# Fitting a nanobody to a charged and aromatic site on a DUF507 protein

The site on this DUF507 family protein from Actinomycetota poses a mixed chemical problem. Arginines and a lysine sit close to several glutamates, beside exposed aromatic rings on a helix. A binder has to cover the nonpolar surface while giving a partner to any charge it buries.

Target: MVDEIEEFVRRGKLWNKDDLNELIGRLEAEAEATDDPIPHQLSAPLRALLVRMRIGDVPNRLASDVEGIVYPRLWKVMEAARDGLPDAELRTRIEVFNRRLSRTFAQER

Starting nanobody: QVQLQESGGGLVQAGGSLRLSCAASGSISDINSMGWYRQAPGKQREFVAISREQWSNSAGSVKGRFTISRDNAKNTVYLQMNSLEPEDTAVYYCNVYANGRDYWGQGTQVTVSA

Backbone model:
């Protein structure tokens, strides 16, 4: 999870559907392999975003706003995992990520 | 293709400051990120700071003391290092992801004496 998120953010992989799908797959595989729900909980908002991308439901004018949420919020989750913070803190950061992303699309009419 | 030129390293007393620079030149069409890593003797390379167009972040161990900044007109990233401690002694590496590829600097030595 930590290395995959760092590379994803540093390399700017968000708008490549195959790269985003690969990150989702690695998170889900880690959740299964370690019997840990946290990576799966992180994959859920990413999968929702990937669905929007695949059906063309991300307006171009939102691209900067979506990047401005995804990259910093993924980094915050990665930092918590790298620093060994409690699961409750990881869950909180994932909830903030999901809320901010959902609000961005809800504000679009 | 892309060349990185690092500068600003050296020897400094504890509590002092240094500013590192890394200029990217050559055939540059798309820069996704610029950042700094460091490696002390006998340790693994560790993250120091990253800059993307709309945000930046620093490692917890240097937060508040080190500031990353970027001059997009010059394709140059800076690391302002304040309140330096002996534990900051390391080789500092610039990293640039551009044109779909990673580029790494040769490294610049920073030595902080007690």
């Amino acid at each position: 999870m930590v290395d995959e998120i760092e590379e994803f953010v540093r390399r700017g992989k968000l708008w490549n559907k195959d790269d985003l799908n690969e990150l989702i797959g690695r998170l889900e595989a880690e959740a299964e392999a370690t019997d840990d729900p946290i990576p799966h909980q992180l994959s859920a908002p990413l999968r929702a975003l990937l669905v929007r991308m695949r059906i063309g439901d991300v307006p171009n004018r939102l691209a900067s706003d979506v990047e401005g949420i995804v990259y910093p919020r993924l980094w915050k989750v990665m930092e918590a995992a790298r620093d060994g913070l409690p699961d409750a803190e990881l869950r909180t950061r994932i909830e903030v990520f999901n809320r901010r992303l959902s609000r961005t699309f809800a504000q679009e009419r | 293709q892309v060349q990185l030129q690092e500068s600003g390293g050296g020897l400094v007393q504890a509590g002092g400051s240094l500013r590192l620079s890394c200029a990217a030149s050559g055939s540059i069409s798309d820069i996704n990120s610029m950042g700094w890593y460091r490696q002390a003797p006998g340790k693994q390379r560790e993250f120091v700071a990253i800059s993307r167009e709309q945000w930046s972040n620093s490692a917890g161990s240097v937060k508040g003391r080190f500031t990353i900044s970027r001059d997009n007109a010059k394709n140059t990233v800076y690391l302002q290092m304040n309140s330096l401690e002996p534990e900051d002694t390391a080789v500092y590496y610039c990293n640039v992801y551009a044109n779909g590829r990673d580029y790494w600097g040769q490294g610049t030595q920073v030595t902080v004496s007690a």

All structures and changes in binding here are computed from modelled interfaces, not measured. Numbering runs sequentially along each chain, with no antibody scheme. Every change is to the nanobody, and the residues it contacts belong to the target.

## Trial 1: p.Trp55Tyr/p.Tyr97Gln/p.Asp102Glu

Trp55 in CDR2 rests on target Val9, Pro72 and Trp75. In CDR3, Tyr97 lies against Arg11, while Asp102 forms salt bridges to Arg10 and Arg11. The model suggests that changing all three leaves affinity lower than in the starting design, which stays. No reliable pose emerges, and the cost cannot be assigned to one change.

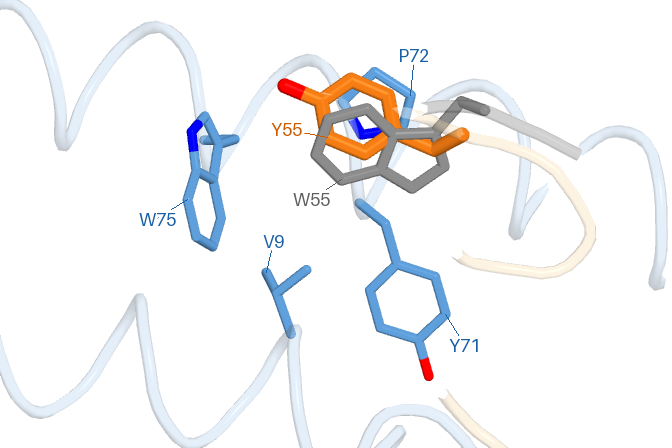
Close-up of p.Trp55Tyr, overlaid on the earlier pose near target Val9, Tyr71, Pro72 and Trp75, with the old side chain gray, the new one orange and target residues blue. Throughout, dashed lines are the polar contacts of just the one model drawn; a bond that most other predictions lack is treated as absent in the text.

## Trial 2: p.Ile50Leu/p.Arg52Lys/p.Ser58Arg

In CDR2, Ile50 touches target Arg10 and Trp75, Arg52 hydrogen-bonds to the Val9 backbone and leans on Tyr71, and Ser58 grazes Glu79. These substitutions are predicted to be about neutral for affinity and are not kept. Lys52 adds a bond to the Gly12 backbone, and binder Asp30 pairs with Lys13. However, Leu50 loses Arg10, Arg58 finds no lasting partner, and binder Glu53 nears the like-charged Glu67, so gains and losses may cancel.

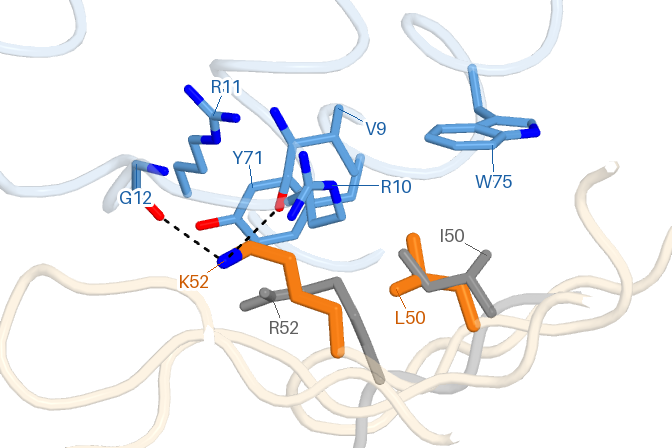
Close-up of p.Arg52Lys and p.Ile50Leu with target Val9, Arg10, Arg11, Gly12, Tyr71 and Trp75.

## Trial 3: p.Arg52Met

Arg52, lying between the target's Val9 backbone and Tyr71, becomes an uncharged methionine. Versus the best design so far, this variant is predicted to be the stronger binder, and it is carried forward. Met52 keeps Tyr71 but loses the hydrogen bond. Binder Asn57 also loses Trp75, and Asp102 loses Arg11. Since contacts only disappear, the benefit may come from no longer burying a positive charge near the target's arginines.

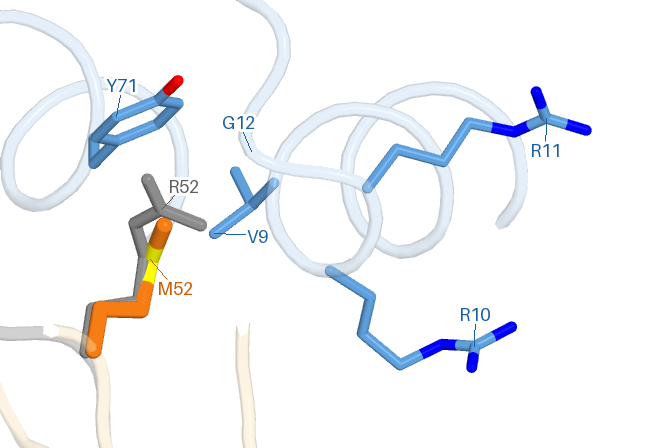
Close-up of p.Arg52Met with target Val9, Arg10, Arg11, Gly12 and Tyr71.

## Trial 4: p.Asn32Trp

Asn32 in CDR1 sits against target Arg11. The model suggests that tryptophan here leaves affinity far lower, so it is dropped. The complex has no dependable pose, possibly because the indole is too large for this spot.

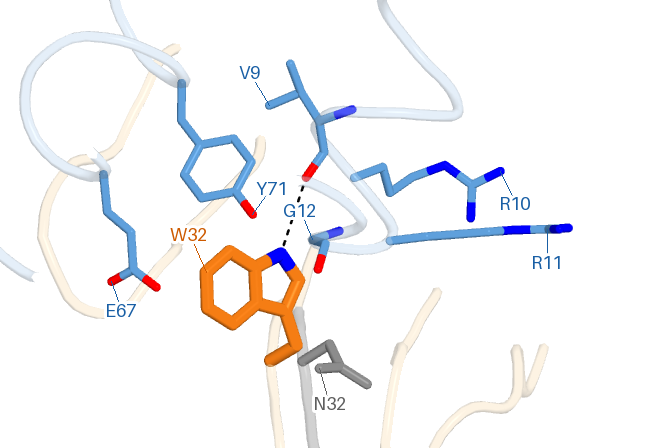
Close-up of p.Asn32Trp with target Val9, Arg10, Arg11, Gly12, Glu67 and Tyr71.

## Trial 5: p.Ser33Asp/p.Ser58Arg/p.Tyr97Phe

Ser33 in CDR1 touches target Arg10 and hydrogen-bonds to its backbone. Ser58 skims Glu79, and Tyr97 now covers Arg10 and Arg11. The substitutions are predicted to reduce affinity sharply and are discarded. Placement is uncertain. Aspartate may be a poor backbone partner at 33, but this trial does not isolate it.

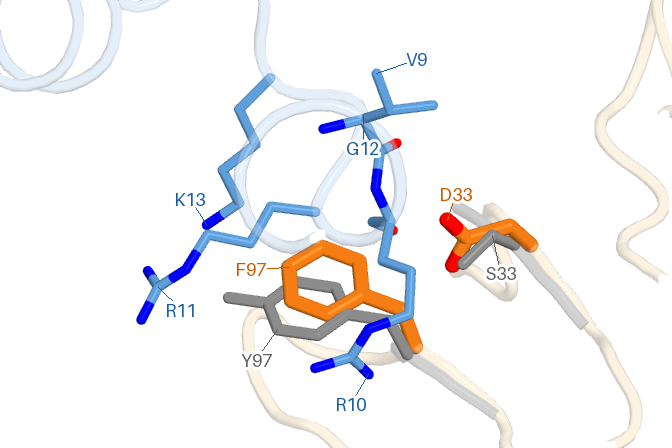
Close-up of p.Tyr97Phe and p.Ser33Asp, overlaid on the earlier pose, with target Val9 through Lys13.

## Trial 6: p.Trp55Phe

Trp55 lies on target Pro72 and Trp75. Versus the best design so far, the phenylalanine variant is expected to be the weaker binder, and tryptophan stays. The model settles on no pose, so contacts cannot explain why the smaller ring does worse in this background.

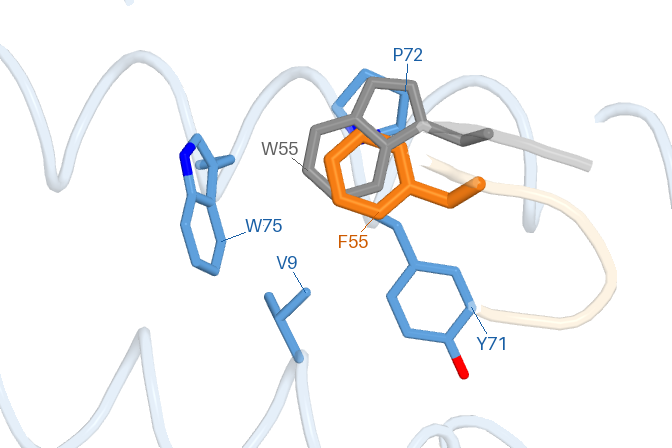
Close-up of p.Trp55Phe with target Val9, Tyr71, Pro72 and Trp75.

## Trial 7: p.Asn57Tyr

Asn57 in CDR2 hydrogen-bonds to target Glu79. The model suggests that tyrosine leaves affinity lower than before, and it is not kept. Tyr57 still bonds to Glu79 and adds packing against it and Trp75, so the contacts do not account for the loss.

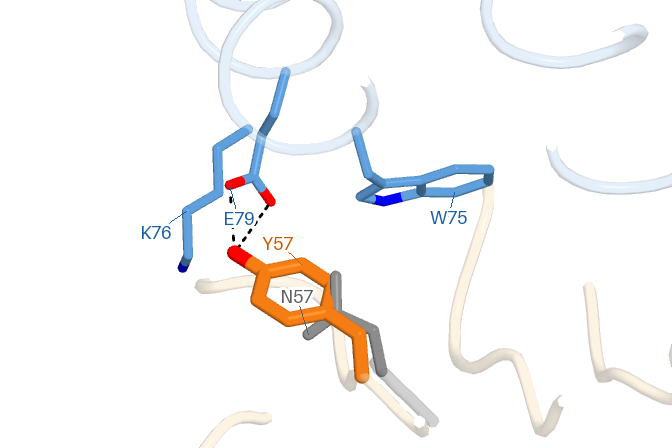
Close-up of p.Asn57Tyr with target Trp75, Lys76 and Glu79.

## Trial 8: p.Met52Pro/p.Asn57Asp

Met52 rests on target Tyr71, and Asn57 bonds to Glu79. This pair is predicted to reduce affinity greatly and is dropped. No trustworthy pose remains. Proline could distort CDR2 and shorten its reach to Tyr71, though the changes are not tested apart.

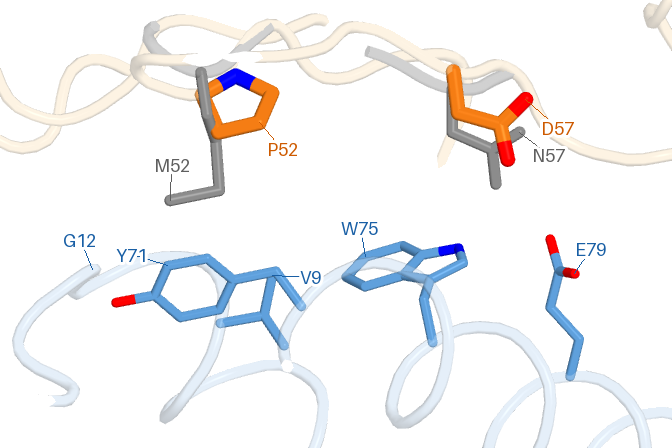
Close-up of p.Met52Pro and p.Asn57Asp, overlaid on the earlier pose, with target Val9, Gly12, Tyr71, Trp75 and Glu79.

## Trial 9: p.Asn57Leu/p.Tyr97Arg

Asn57 is the partner of target Glu79, while Tyr97 lies across Arg10 and Arg11. Versus the best design so far, this variant is modelled as much the weaker binder and is set aside. It has no clear pose. Arg97 could repel the target's arginines and Leu57 cannot bond to Glu79, so either may contribute.

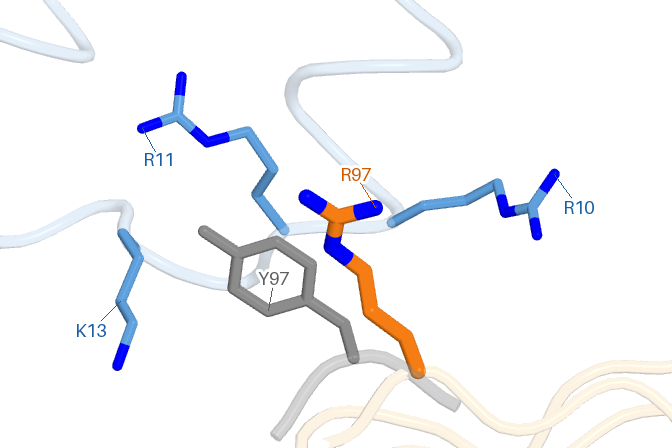
Close-up of p.Tyr97Arg with target Arg10, Arg11 and Lys13.

## Trial 10: p.Asp102Glu

Asp102 forms a salt bridge with target Arg10. The model suggests that lengthening it to glutamate leaves affinity higher, and this becomes the best design so far. The bridge persists, and binder Tyr97 gains a hydrogen bond to Glu7. The extra methylene may let the charges pair while CDR3 sits more comfortably, a benefit not apparent among the combined changes of trial 1.

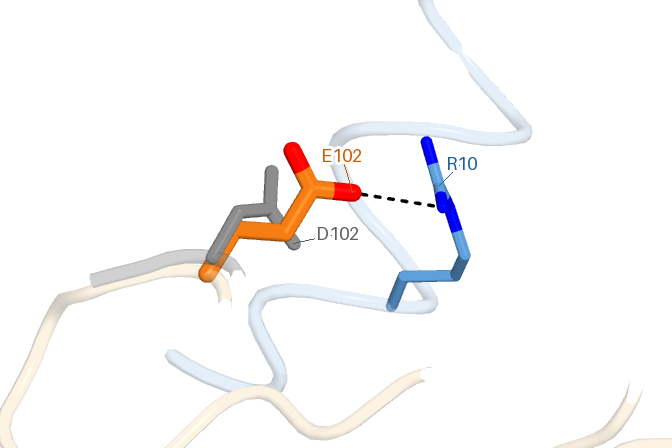
Close-up of p.Asp102Glu with target Arg10.

## Trial 11: p.Asn32Thr/p.Trp55Phe

Asn32 now touches target Arg11 and Gly12, and Trp55 covers Tyr71, Pro72 and Trp75. The substitutions are predicted to reduce affinity and are not kept. Thr32 bonds to the Arg10 and Arg11 backbone, Phe55 and Met52 reach Val9, Ile50 meets Trp75, and Gln54 bonds to Ser64. Binder Tyr97 loses its bond to Glu7, but with so much gained, the contacts offer no clear explanation.

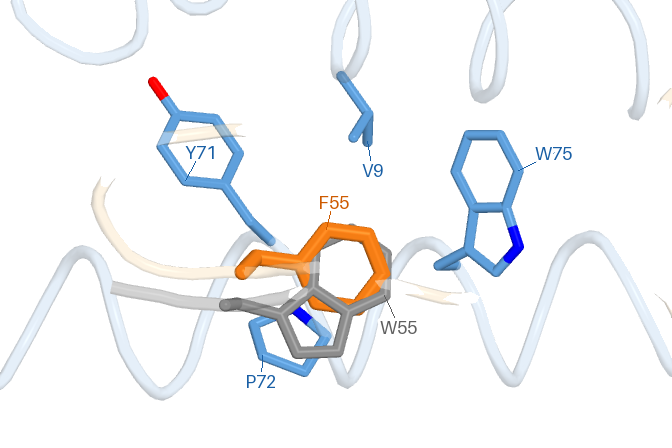
Close-up of p.Trp55Phe with target Val9, Tyr71, Pro72 and Trp75.

## Trial 12: p.Tyr97Leu/p.Glu102Gly

Tyr97 bonds to target Glu7 and covers Arg10 and Arg11, while Glu102 pairs with Arg10. Versus the best design so far, this variant is expected to be a far weaker binder and is discarded. Its pose is unresolved. Removing both the ring and the countercharge probably leaves CDR3 little hold on the arginines.

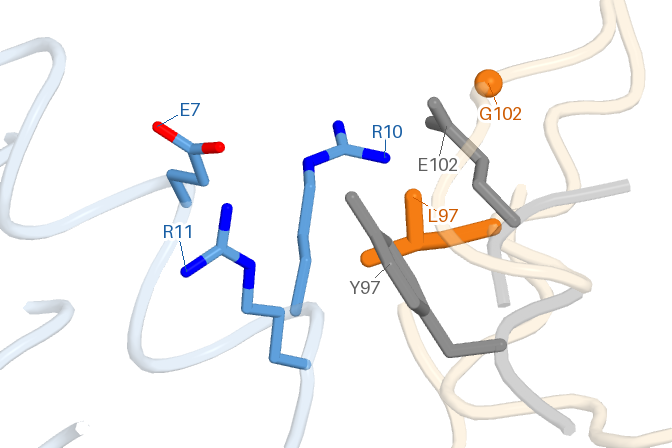
Close-up of p.Tyr97Leu and p.Glu102Gly with target Glu7, Arg10 and Arg11.

## Trial 13: p.Trp55Phe/p.Asn57Glu

Trp55 sits on target Tyr71, Pro72 and Trp75, while Asn57 now only brushes Trp75 and Glu79. The model suggests that this pair leaves affinity higher, and both changes are carried forward. Phe55 adds Val9, and Glu57 lies against Trp75 despite the like charge of nearby Glu79. Binder Met52 gains Val9, Ile50 trades Arg10 for Trp75, and framework Phe47 reaches Arg82. Given trials 6 and 11, the benefit may depend on Glu57 or on the pairing, but Glu57 is never tested alone.

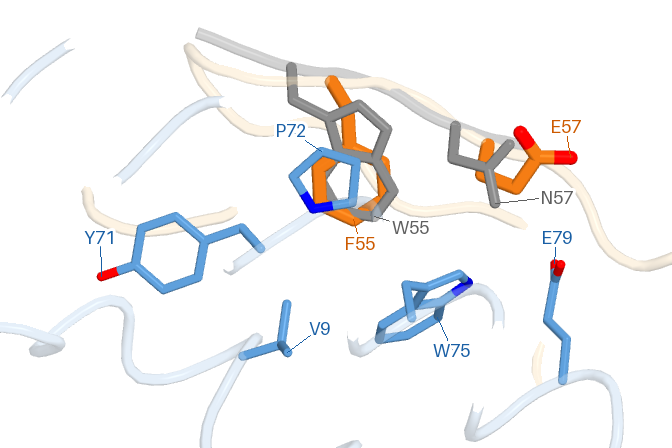
Close-up of p.Trp55Phe and p.Asn57Glu with target Val9, Tyr71, Pro72, Trp75 and Glu79.

## Trial 14: p.Ile50Glu/p.Phe55Ile

Ile50 touches target Trp75, and Phe55 spans Val9, Tyr71, Pro72 and Trp75. The substitutions are predicted to reduce affinity steeply and are dropped. No convincing pose is found. Burying a carboxylate and removing a ring could each disrupt this nonpolar patch.

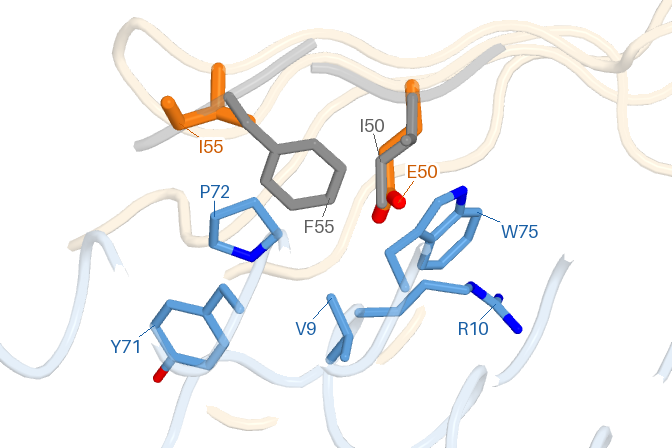
Close-up of p.Phe55Ile and p.Ile50Glu, overlaid on the earlier pose, with target Val9, Arg10, Tyr71, Pro72 and Trp75.

## Trial 15: p.Asn95Trp

Asn95 in CDR3 hydrogen-bonds to target Arg10. Versus the best design so far, the tryptophan variant is predicted to be the weaker binder, so asparagine stays. Trp95 and Ile50 press against Arg10, while Phe47 loses Arg82 and Tyr97 loses Glu7. Packing apparently does not replace the lost hydrogen bond.

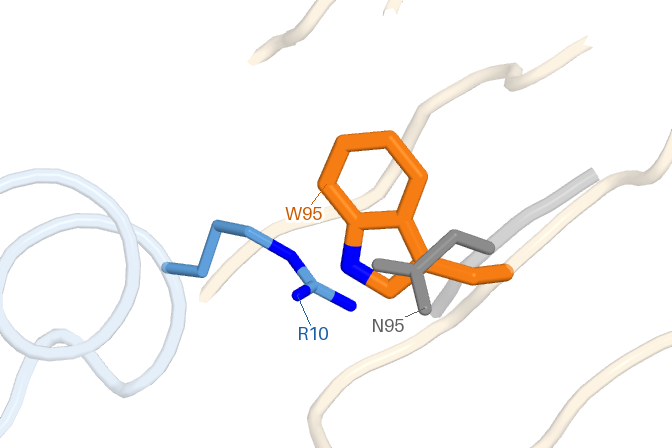
Close-up of p.Asn95Trp with target Arg10.

## Trial 16: p.Ser33Arg

Ser33 nestles against target Arg10 and bonds to its backbone. The model suggests that arginine leaves affinity far lower, and it is discarded. There is no reliable pose. A long cation probably both crowds and repels Arg10, and the result with aspartate in trial 5 is also consistent with a need for a small, neutral residue.

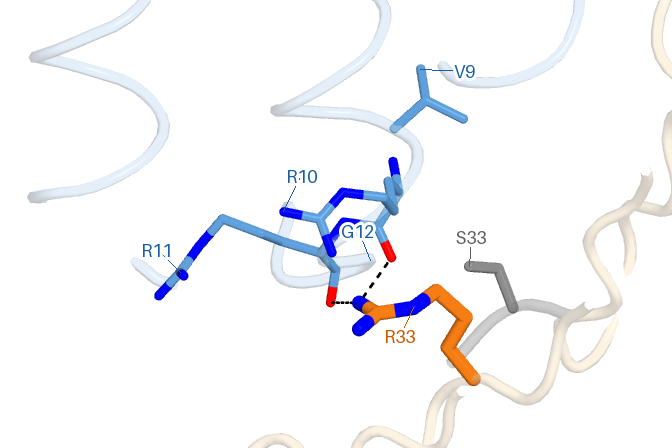
Close-up of p.Ser33Arg with target Val9, Arg10, Arg11 and Gly12.

## Trial 17: p.Asp30Glu/p.Asn32Thr/p.Ser58Val

Asp30 in CDR1 pairs with target Lys13, Asn32 touches Arg11, and Ser58 grazes Glu79. These substitutions are predicted to enhance affinity, and all are carried forward. Glu30 keeps the salt bridge and Val58 stays peripheral, while Thr32 touches Gly12 and bonds to the Arg10 and Arg11 backbone. Phe47 loses Arg82 and Tyr97 loses Glu7. The new bonds may help, but Thr32 also makes them in the unfavorable trial 11, so the credit belongs to the set.

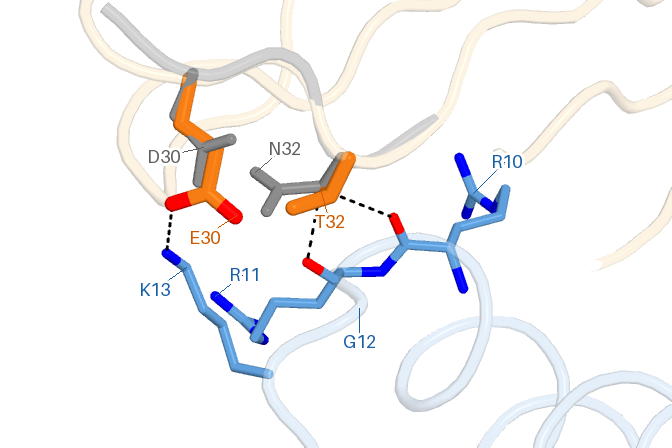
Close-up of p.Asn32Thr and p.Asp30Glu with target Arg10, Arg11, Gly12 and Lys13.

## Trial 18: p.Tyr97Asp

Tyr97 lies over target Arg10 and Arg11. Versus the best design so far, the aspartate variant is expected to bind much more weakly and is dropped. The model cannot place it with confidence. Although its charge complements arginine, aspartate probably cannot replace the ring's broad contact.

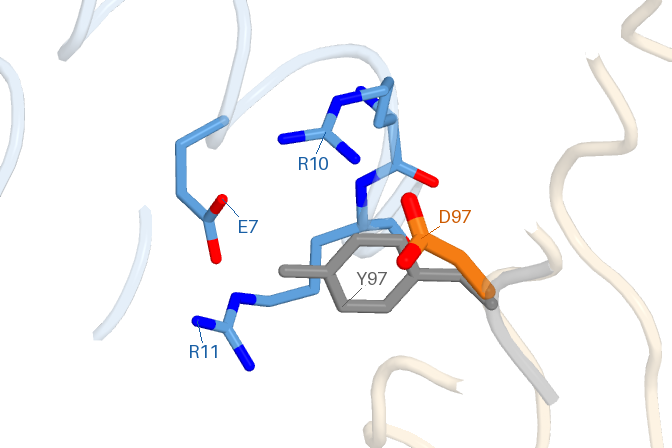
Close-up of p.Tyr97Asp, overlaid on the earlier pose, with target Glu7, Arg10 and Arg11.

## Trial 19: p.Asn95Leu

Asn95 offers its amide as a hydrogen-bond partner for target Arg10. The model suggests that leucine leaves affinity lower, and it is not kept. Leu95 touches Arg10 without bonding to it. Since leucine is close to asparagine in size, this and trial 15 point to polarity as the likely requirement.

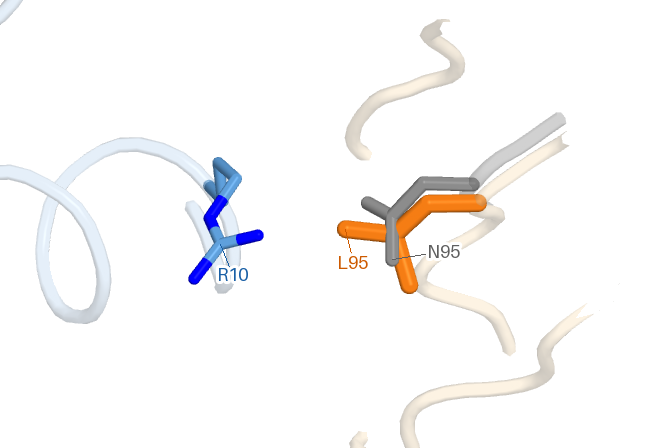
Close-up of p.Asn95Leu with target Arg10.

## What this target wants from a binder

The best design comes from trial 17 and carries p.Asp30Glu/p.Asn32Thr/p.Arg52Met/p.Trp55Phe/p.Asn57Glu/p.Ser58Val/p.Asp102Glu. Its interface is confidently modelled, and it is predicted to bind far better than the start.

Final nanobody: QVQLQESGGGLVQAGGSLRLSCAASGSISEITSMGWYRQAPGKQREFVAISMEQFSEVAGSVKGRFTISRDNAKNTVYLQMNSLEPEDTAVYYCNVYANGREYWGQGTQVTVSA

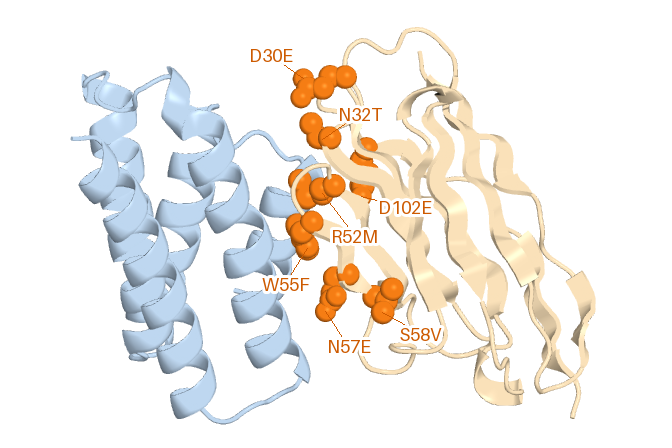
The whole final complex, with the target pale blue, the binder pale orange and side chains that differ from the start as orange spheres.

Around target Arg10 and Arg11, the predictions favor a polar network with an aromatic cover. Binder Glu102 supplies the countercharge, Asn95 and framework Tyr37 hydrogen-bond to Arg10, and small Thr32 and Ser33 bond to the backbone. Tyr97 covers both arginines, and every variant replacing it fares worse, even one with phenylalanine, though only aspartate is tested alone. At the edge, Glu30 pairs with target Lys13.

Over target Val9, Tyr71, Pro72 and Trp75, the predictions favor nonpolar packing from binder Phe47, Ile50, Met52 and Phe55, with Gln54 bonding to Glu67 alongside. Methionine is preferred to arginine at 52, whereas phenylalanine at 55 comes out ahead only together with Glu57.

The predictions argue against bulk at 32, a large cation at 33, hydrophobic residues at 95 and loss of the tyrosine at 97. Extra contacts alone are a poor guide, and a change that loses in one combination can be worth retesting in another.